Mutations in a minibinder against Mini-ribonuclease 3

The target was Mini-ribonuclease 3 from Abyssicoccus albus.

Target sequence: MNEYNILTLAFMGDSVYDLYVRHHVIKSLKAKPNALQREATIYVSAKSQSKTAQYLIDSNFLNEDELDIFKRGKNAKIHSKAKNASVMDYRMSTGFEAVLGSLYMSHQIERLEQIVIHSIEYVEQEVK

Starting binder sequence: MSAIARLFEELAESLESKGVPPDDKIAKFYEVLKEMRLNNVDDDEVDEFRGYAKEYAAKYLAQ

A model of the two together, with the target as the first chain:
């Protein structure tokens, strides 16, 4: 069990997911350098992560501990006032990243990869 | 020094002067990063701030 701040876990999850997505778009989609960020954004945007998180929850893909961490991340207070963005999408994305960060920091790499792979597959089904 | 480097340095100094533990500093950097993204700050500037935050986190989490 991690003793880190939930937002520190979300920070780590942001980096972890970004790494896996970039690996995927380079290796599997053959994205060129000038398209890399655009292709990655399809997966890592707050809106995409929000939809992905909802899918994982609705399909019961997350276990009880992971769902608890998700809720803690989703409900963490963020001081900023968003002007033109969905606050719920950012809350959902924070919960998603907290789960990934928690698994990474607790060395549960196999489970982390299961969730990441399933998430990428979901996004690709939605884009097609 | 870029404006983003100055922003990060000022934030880090402020948190240090208040005695904020490293774990809570990392959480605050993440909050600022999310705020930058919500306000449509340029991707290059977001990536610069993120880089400084990652360097800080790597240093303290590795110890």
């Amino acid at each position: 069990m991690n003793e880190y701040n939930i937002l520190t876990l979300a920070f780590m999850g942001d980096s972890v997911y970004d790494l896996y997505v970039r690996h995927h778009v380079i290796k599997s989609l053959k994205a060129k350098p000038n398209a890399l960020q655009r292709e990655a954004t399809i997966y890592v945007s707050a809106k995409s992560q929000s939809k992905t998180a909802q899918y994982l929850i609705d399909s019961n893909f997350l276990n009880e501990d992971e769902l608890d961490i998700f809720k803690r991340g989703k409900n963490a207070k963020i001081h900023s006032k968003a002007k033109n963005a969905s606050v719920m999408d950012y809350r959902m994305s924070t919960g998603f990243e907290a789960v990934l960060g928690s698994l990474y920091m607790s060395h549960q790499i196999e489970r982390l990869e299961q969730i990441v792979i399933h998430s990428i597959e979901y996004v690709e089904q939605e884009v097609k | 020094m870029s404006a983003i480097a100055r922003l990060f340095e000022e934030l880090a100094e402020s948190l240090e002067s208040k005695g904020v533990p490293p774990d809570d500093k990392i959480a605050k950097f993440y909050e600022v990063l999310k705020e930058m993204r919500l306000n449509n700050v340029d991707d290059d500037e977001v990536d610069e701030f993120r880089g400084y935050a990652k360097e800080y986190a790597a240093k303290y989490l590795a110890q």

All structures and binding effects described here were computed, and none was measured.

Trial 1. Mutating aspartate 47 to arginine, in binder helix 3, increased predicted affinity. The aspartate had made no steady contact with the target, and the longer arginine only grazed target Gln37. Elsewhere, the backbone of binder Ala27 gained a hydrogen bond to target Thr8, and binder Tyr30 came to rest against target Thr94. The direct contact seemed too light to explain the gain, so the reversal of charge or a closer fit of helix 2 may have contributed. This variant became the working design.

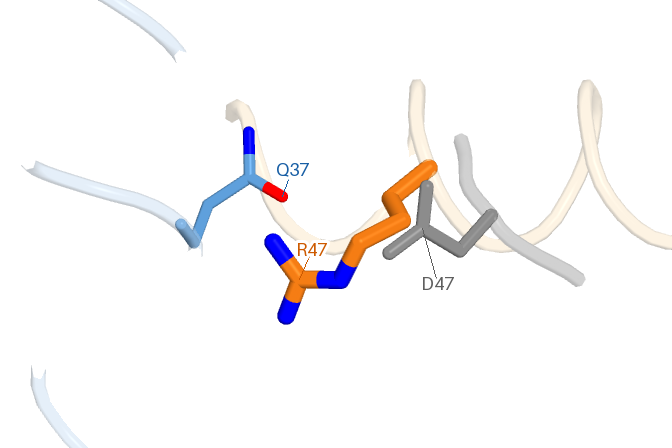
Aspartate 47 to arginine near target Gln37, with the old side chain in gray, the new one in orange and target residues in blue. Here and below, any dashes link polar atoms that lie close in one sampled model; the description keeps to bonds found in a majority of the models.

Trial 2. Aspartate 23 to glutamate together with glutamate 35 to aspartate, both in helix 2, gave a far poorer predicted binder. Binder Asp23 had lain against target Tyr4 and Asn5 and hydrogen-bonded to the Asn5 backbone and to Thr8, whereas binder Glu35 had only brushed target His79. The variant could not be placed on the target with confidence. Lengthening residue 23 may have upset a closely spaced hydrogen-bond network, although the mutations were not tested separately. Neither was kept.

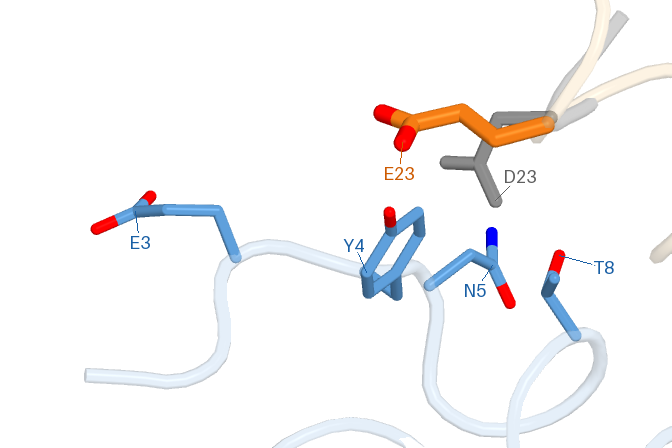
Aspartate 23 to glutamate, with target Glu3, Tyr4, Asn5 and Thr8.

Trial 3. The combination of aspartate 23 to glutamate and leucine 61 to arginine was computed to be strongly unfavorable. No reliable binding arrangement emerged. Besides altering the hydrogen bonds at position 23 again, it put a charge at the end of helix 3, where binder Leu61 had sat against target Tyr4, Met12 and Met105. Either mutation could have been responsible, and both were discarded.

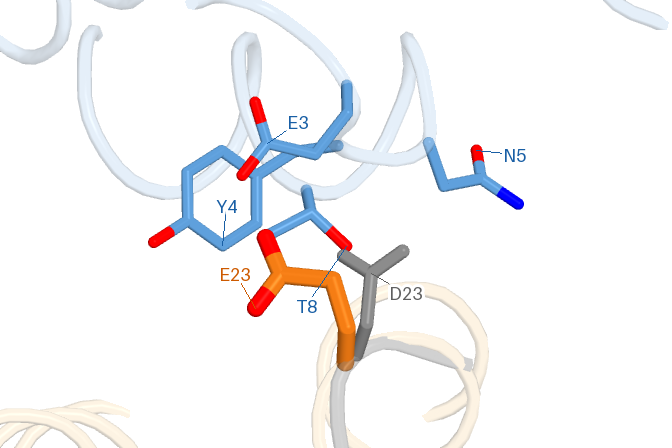
Aspartate 23 to glutamate, with the variant laid onto the earlier design's pose beside target Glu3, Tyr4, Asn5 and Thr8.

Trial 4. Predicted affinity decreased when leucine 38, in helix 2, was mutated to proline. The leucine had packed against target Val87 and Tyr90, but the proline kept only a faint contact with Tyr90. Binder Arg37 also lost its packing on Tyr90 and binder Arg50 its salt bridge to target Asp18, although binder Arg47 gained a hydrogen bond to target Gln37. Proline has little reach and lacks the backbone amide hydrogen used in helices, so it probably both covered less surface and disturbed the helix end. Leu38 was retained.

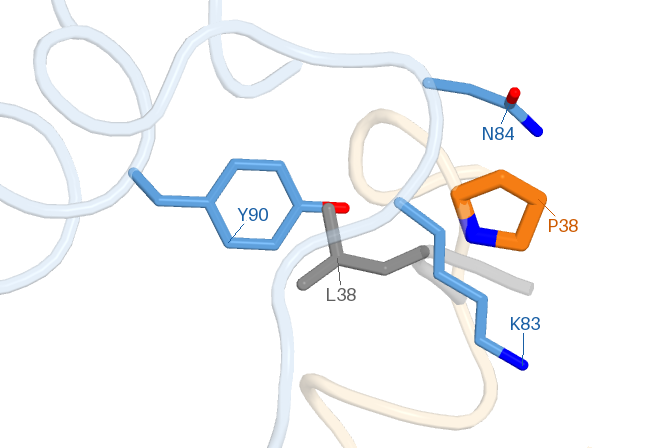
Leucine 38 to proline, with the old binder laid onto the new pose beside target Lys83, Asn84 and Tyr90.

Trial 5. Aspartate 24 to leucine with alanine 57 to glutamate was greatly inferior by the score. Binder Asp24, in helix 2, had been in marginal contact with target Asn5, and binder Ala57, in helix 3, had rested on target Phe11. The modelled position of the variant was too uncertain to assign contacts. Replacing a methyl group with a larger, charged side chain beside an aromatic ring was a plausible cause, but a part for position 24 could not be excluded. The working design was unchanged.

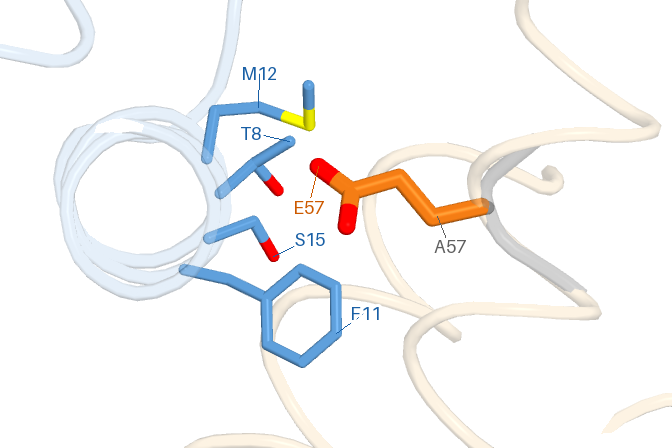
Alanine 57 to glutamate, with the variant laid onto the earlier design's pose beside target Thr8, Phe11, Met12 and Ser15.

Trial 6. Alanine 27 to serine, in helix 2, produced a poorer predicted binder. The alanine had packed against target Asn5 and Leu7, with its backbone hydrogen-bonded to Thr8. Serine formed hydrogen bonds to Asn5 and Thr8 but lost the packing. Binder Tyr60 gained contact with target Tyr4, and binder Arg47 bonded to target Gln37 while approaching the like charge of target Arg22. A hydroxyl group must shed water to enter an interface, and here its hydrogen bonds apparently did not make up for the lost nonpolar fit. The alanine stayed.

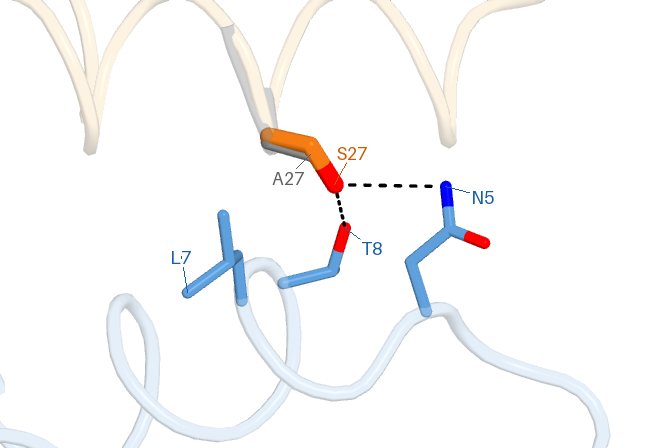
Alanine 27 to serine, with target Asn5, Leu7 and Thr8.

Trial 7. Introducing alanine 27 to phenylalanine and leucine 61 to glutamate greatly decreased predicted affinity. The complex was no longer modelled with confidence. A phenyl ring may not have fitted where the alanine met target Asn5 and Leu7, and a carboxylate was an unlikely partner for the target methionines at position 61. The effects could not be separated, and the pair was dropped.

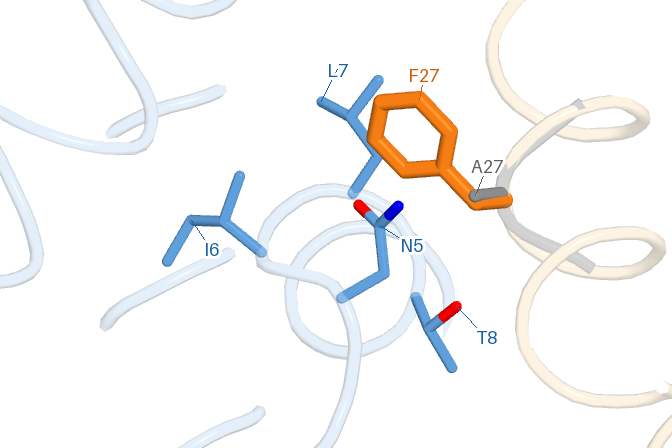
Alanine 27 to phenylalanine, with the variant laid onto the earlier design's pose beside target Asn5, Ile6, Leu7 and Thr8.

Trial 8. Lysine 54 to leucine, in helix 3, was computed to be strongly favorable. The lysine had packed against target Phe11 without forming a salt bridge. Leucine preserved that contact and extended it to target Ser15, while binder Arg47 gained a hydrogen bond to target Gln37. That bond had also appeared in the unfavorable trials 4 and 6, so the likelier explanation was that a branched hydrocarbon covered the Phe11 ring better than a flexible, charged chain. Leu54 entered the working design.

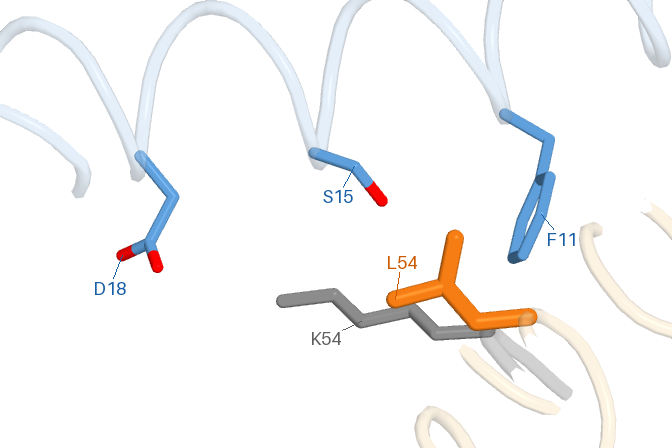
Lysine 54 to leucine, with target Phe11, Ser15 and Asp18.

Trial 9. Asparagine 40 to glycine left predicted affinity essentially unchanged. Neither residue, in the loop between binder helices 2 and 3, made a lasting contact with the target. Binder Leu33 gained contact with target Phe11, to no evident benefit. The mutation was not carried forward.

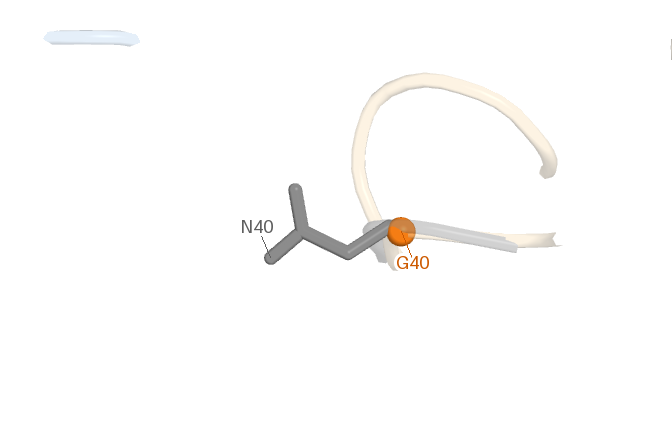
Asparagine 40 to glycine, with no target residue close enough to be drawn.

Trial 10. With isoleucine 26 mutated to phenylalanine, in helix 2, the design was a much poorer predicted binder. The isoleucine had packed against both target Thr8 and Phe11, whereas the phenylalanine met only Thr8. Binder Asp24 lost a hydrogen bond to target Asn5, and binder Leu61 lost contact with target Met105. The rigid ring was presumably too bulky and displaced its neighbors, showing that nonpolar character alone was not enough. Ile26 was kept.

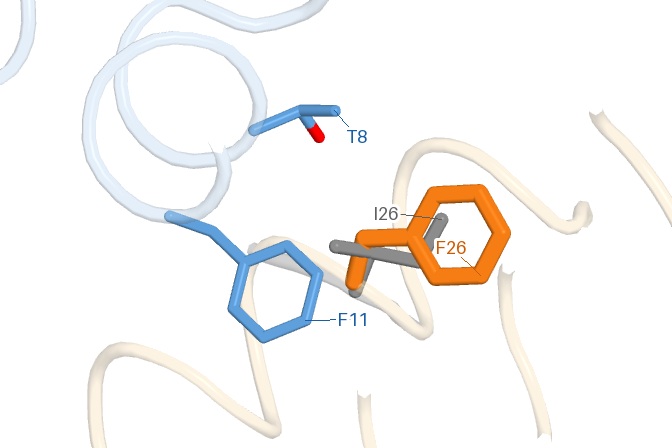
Isoleucine 26 to phenylalanine, with target Thr8 and Phe11.

Trial 11. Tyrosine 60 to valine plus leucine 61 to asparagine, at the end of helix 3, proved far inferior by the score. Binder Tyr60 had lain against target Tyr4, which the valine no longer steadily contacted. The asparagine only skimmed Tyr4 and gave up the leucine's contacts with target Met12 and Met105. Binder Leu38 gained contact with target Ala82, but the shorter side chains probably left too much of the patch around Tyr4 uncovered. Neither mutation was adopted.

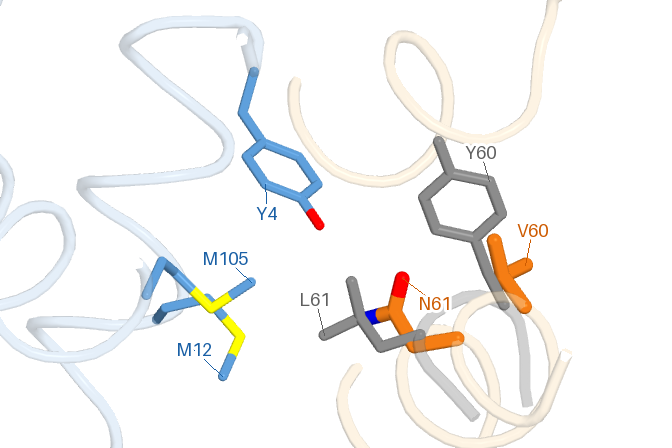
Leucine 61 to asparagine and tyrosine 60 to valine, with target Tyr4, Met12 and Met105.

Trial 12. A large decrease in predicted affinity followed the mutation of alanine 57 to aspartate. The alanine had rested on target Phe11, and without it no dependable model of the complex was obtained. This single mutation supported the reading of trial 5, that an acidic group was poorly tolerated beside the ring, whether through its charge or its size. The working design kept Ala57.

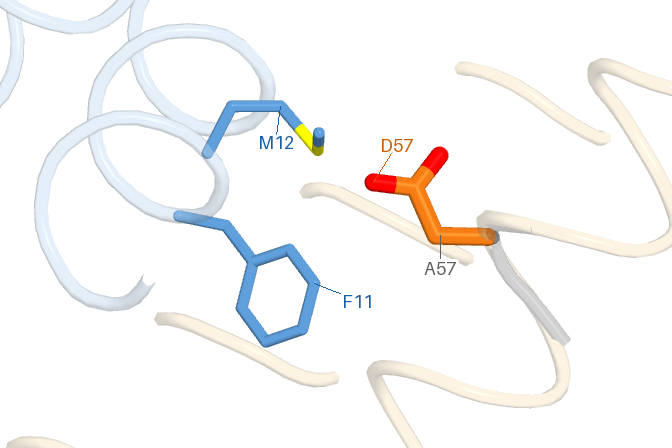
Alanine 57 to aspartate, with the variant laid onto the earlier design's pose beside target Phe11 and Met12.

Trial 13. Leucine 61 to lysine was computed to be highly unfavorable. The leucine's packing against target Tyr4, Met12 and Met105 gave way to an uncertain binding arrangement. Arginine, glutamate and asparagine had each been tried here with a second mutation, but lysine isolated the position. The results together suggested that this largely nonpolar patch needed a hydrophobic partner, and Leu61 remained.

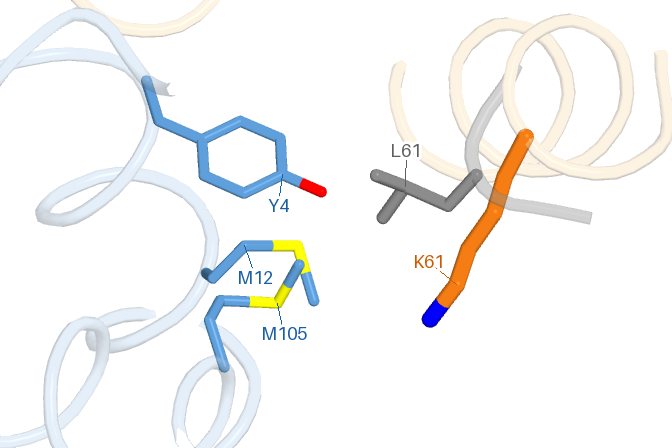
Leucine 61 to lysine, with target Tyr4, Met12 and Met105.

Trial 14. Leucine 7 to lysine combined with arginine 50 to lysine yielded a better predicted binder. Binder position 7, in helix 1, had no steady target contact before or after. In helix 3, Arg50 had formed salt bridges with target Asp14 and Asp18; the lysine kept the Asp14 bridge and packed against target Ser15. Binder Leu33 also gained contact with target Phe11. The slimmer lysine may have fitted better, but the contacts did not clearly explain the gain, and neither mutation was tested alone. Both joined the working design.

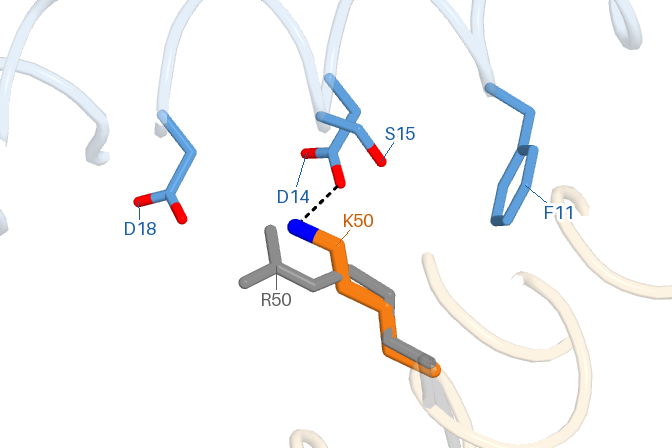
Arginine 50 to lysine, with target Phe11, Asp14, Ser15 and Asp18.

Trial 15. Predicted affinity decreased sharply with tyrosine 30 to leucine and leucine 38 to glutamate, both in helix 2. Binder Tyr30 had packed against target Leu7, Ala10, Phe11 and Thr94 and hydrogen-bonded to Thr94 and Glu97. Binder Leu38 had covered target Ala82, Ser86, Val87 and Tyr90. The variant's placement was unreliable. Leucine lacked the tyrosine's reach and hydroxyl, and glutamate brought charge to a mostly nonpolar contact, so either could have accounted for the loss. Both were set aside.

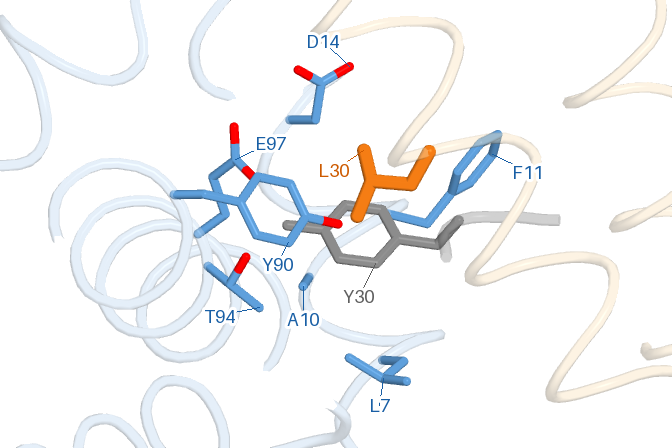
Tyrosine 30 to leucine, with target Leu7, Ala10, Phe11, Asp14, Tyr90, Thr94 and Glu97.

Trial 16. The variant carrying lysine 34 to methionine and leucine 38 to methionine was superior by the score. Binder Lys34, in helix 2, had packed against target Tyr90, hydrogen-bonded to Ser93 and formed a salt bridge with Glu97. Met34 gave up the polar interactions and packed against target Ile78 and Tyr90. Met38 kept only Tyr90 among the leucine's partners, and binder Arg47 gained packing on target Gln37. Flexible nonpolar chains around Tyr90 may have been worth more than a salt bridge that competed with water, though neither methionine could be credited alone. The pair was carried forward.

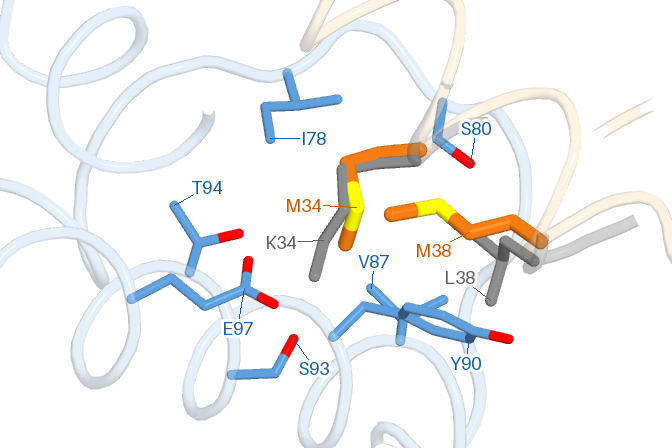
Leucine 38 to methionine and lysine 34 to methionine, with target Ile78, Ser80, Val87, Tyr90, Ser93, Thr94 and Glu97.

Trial 17. Isoleucine 26 to valine with asparagine 40 to glycine was computed to be about neutral. Valine preserved the packing against target Thr8 and Phe11, and binder position 40 stayed clear of the target. Binder Leu61 lost contact with target Met12 and Met105, without an apparent overall cost. Position 26 seemed to tolerate a smaller branched residue much better than the ring of trial 10. The working design stayed as it was.

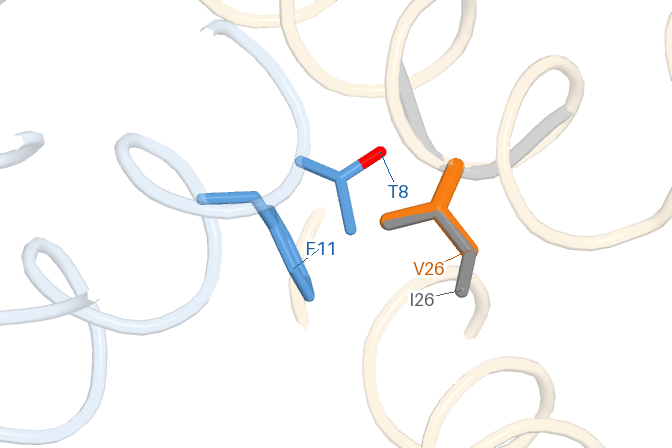
Isoleucine 26 to valine, with target Thr8 and Phe11.

Trial 18. Phenylalanine 8 to glutamine together with isoleucine 26 to valine made a poorer predicted binder. Binder position 8, in helix 1, had no steady target contact with either residue. Val26 again met target Thr8 and Phe11, and binder Leu61 again lost target Met12 and Met105. Since those same changes had accompanied a neutral result in trial 17, the glutamine was the likelier cause. The variant was discarded.

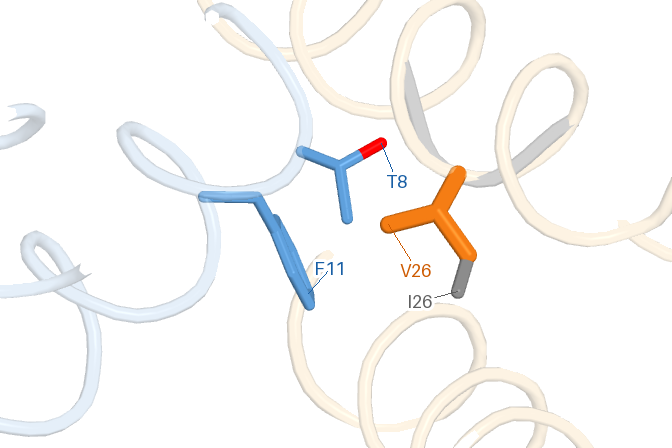
Isoleucine 26 to valine, shown beside target Thr8 and Phe11.

Trial 19. On its own, phenylalanine 8 to glutamine decreased predicted affinity. Neither side chain engaged the target, and the only contact lost was that of binder Arg47 with target Gln37. The interface therefore explained little. The phenylalanine may have supported the binder's own helical bundle, and it was retained.

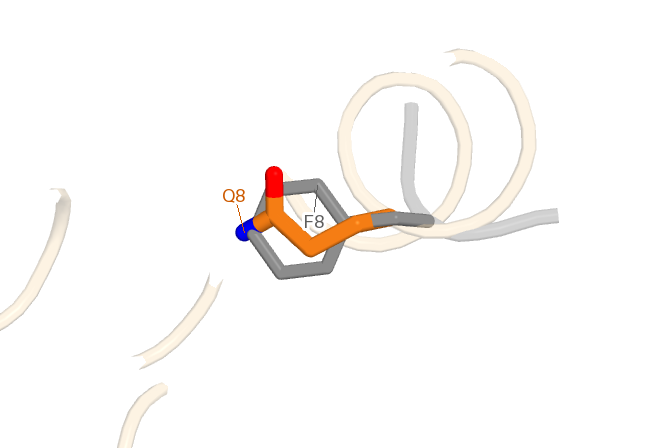
Phenylalanine 8 to glutamine, with no target residue near enough to be drawn.

The best design overall came from trial 16 and was a far better predicted binder than the start, with a confidently modelled interface. It carried leucine 7 to lysine, lysine 34 to methionine, leucine 38 to methionine, aspartate 47 to arginine, arginine 50 to lysine and lysine 54 to leucine.

Final binder sequence: MSAIARKFEELAESLESKGVPPDDKIAKFYEVLMEMRMNNVDDDEVREFKGYALEYAAKYLAQ

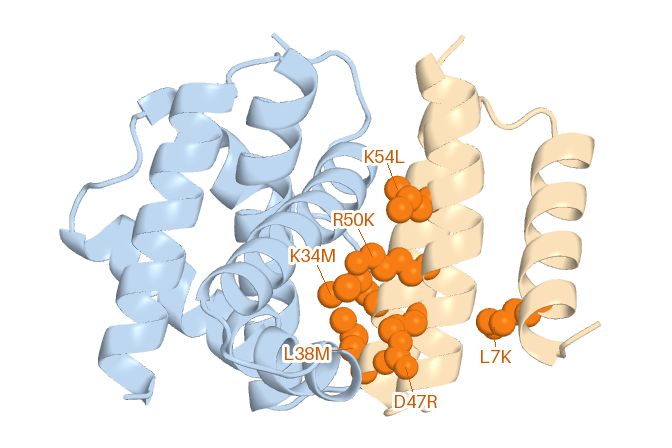
The whole final complex, with the target in pale blue, the binder in pale orange and side chains that differ from the start as orange spheres.

For this target, the predictions favored a close nonpolar fit around target Phe11, supplied by binder Ile26, Tyr30, Leu33, Ala53, Leu54 and Ala57. They favored a branched aliphatic residue at binder position 26, alanine at 27 and 57, and leucine at 54 and 61, the last facing target Tyr4, Met12 and Met105. Methionines at binder positions 34 and 38 were favored as a pair against target Tyr90.

The favored designs kept binder Asp23 bonded to target Asn5 and Thr8, and binder Tyr30 to target Thr94 and Glu97, although neither was mutated alone. They also had basic residues at binder positions 37 and 50 for target Asp14, and arginine at 47 near target Gln37. The predictions argued against charged or polar groups at binder positions 27, 57 and 61, a bulky ring at 26, proline at 38, and glutamine in place of binder Phe8, even though that residue lay off the interface.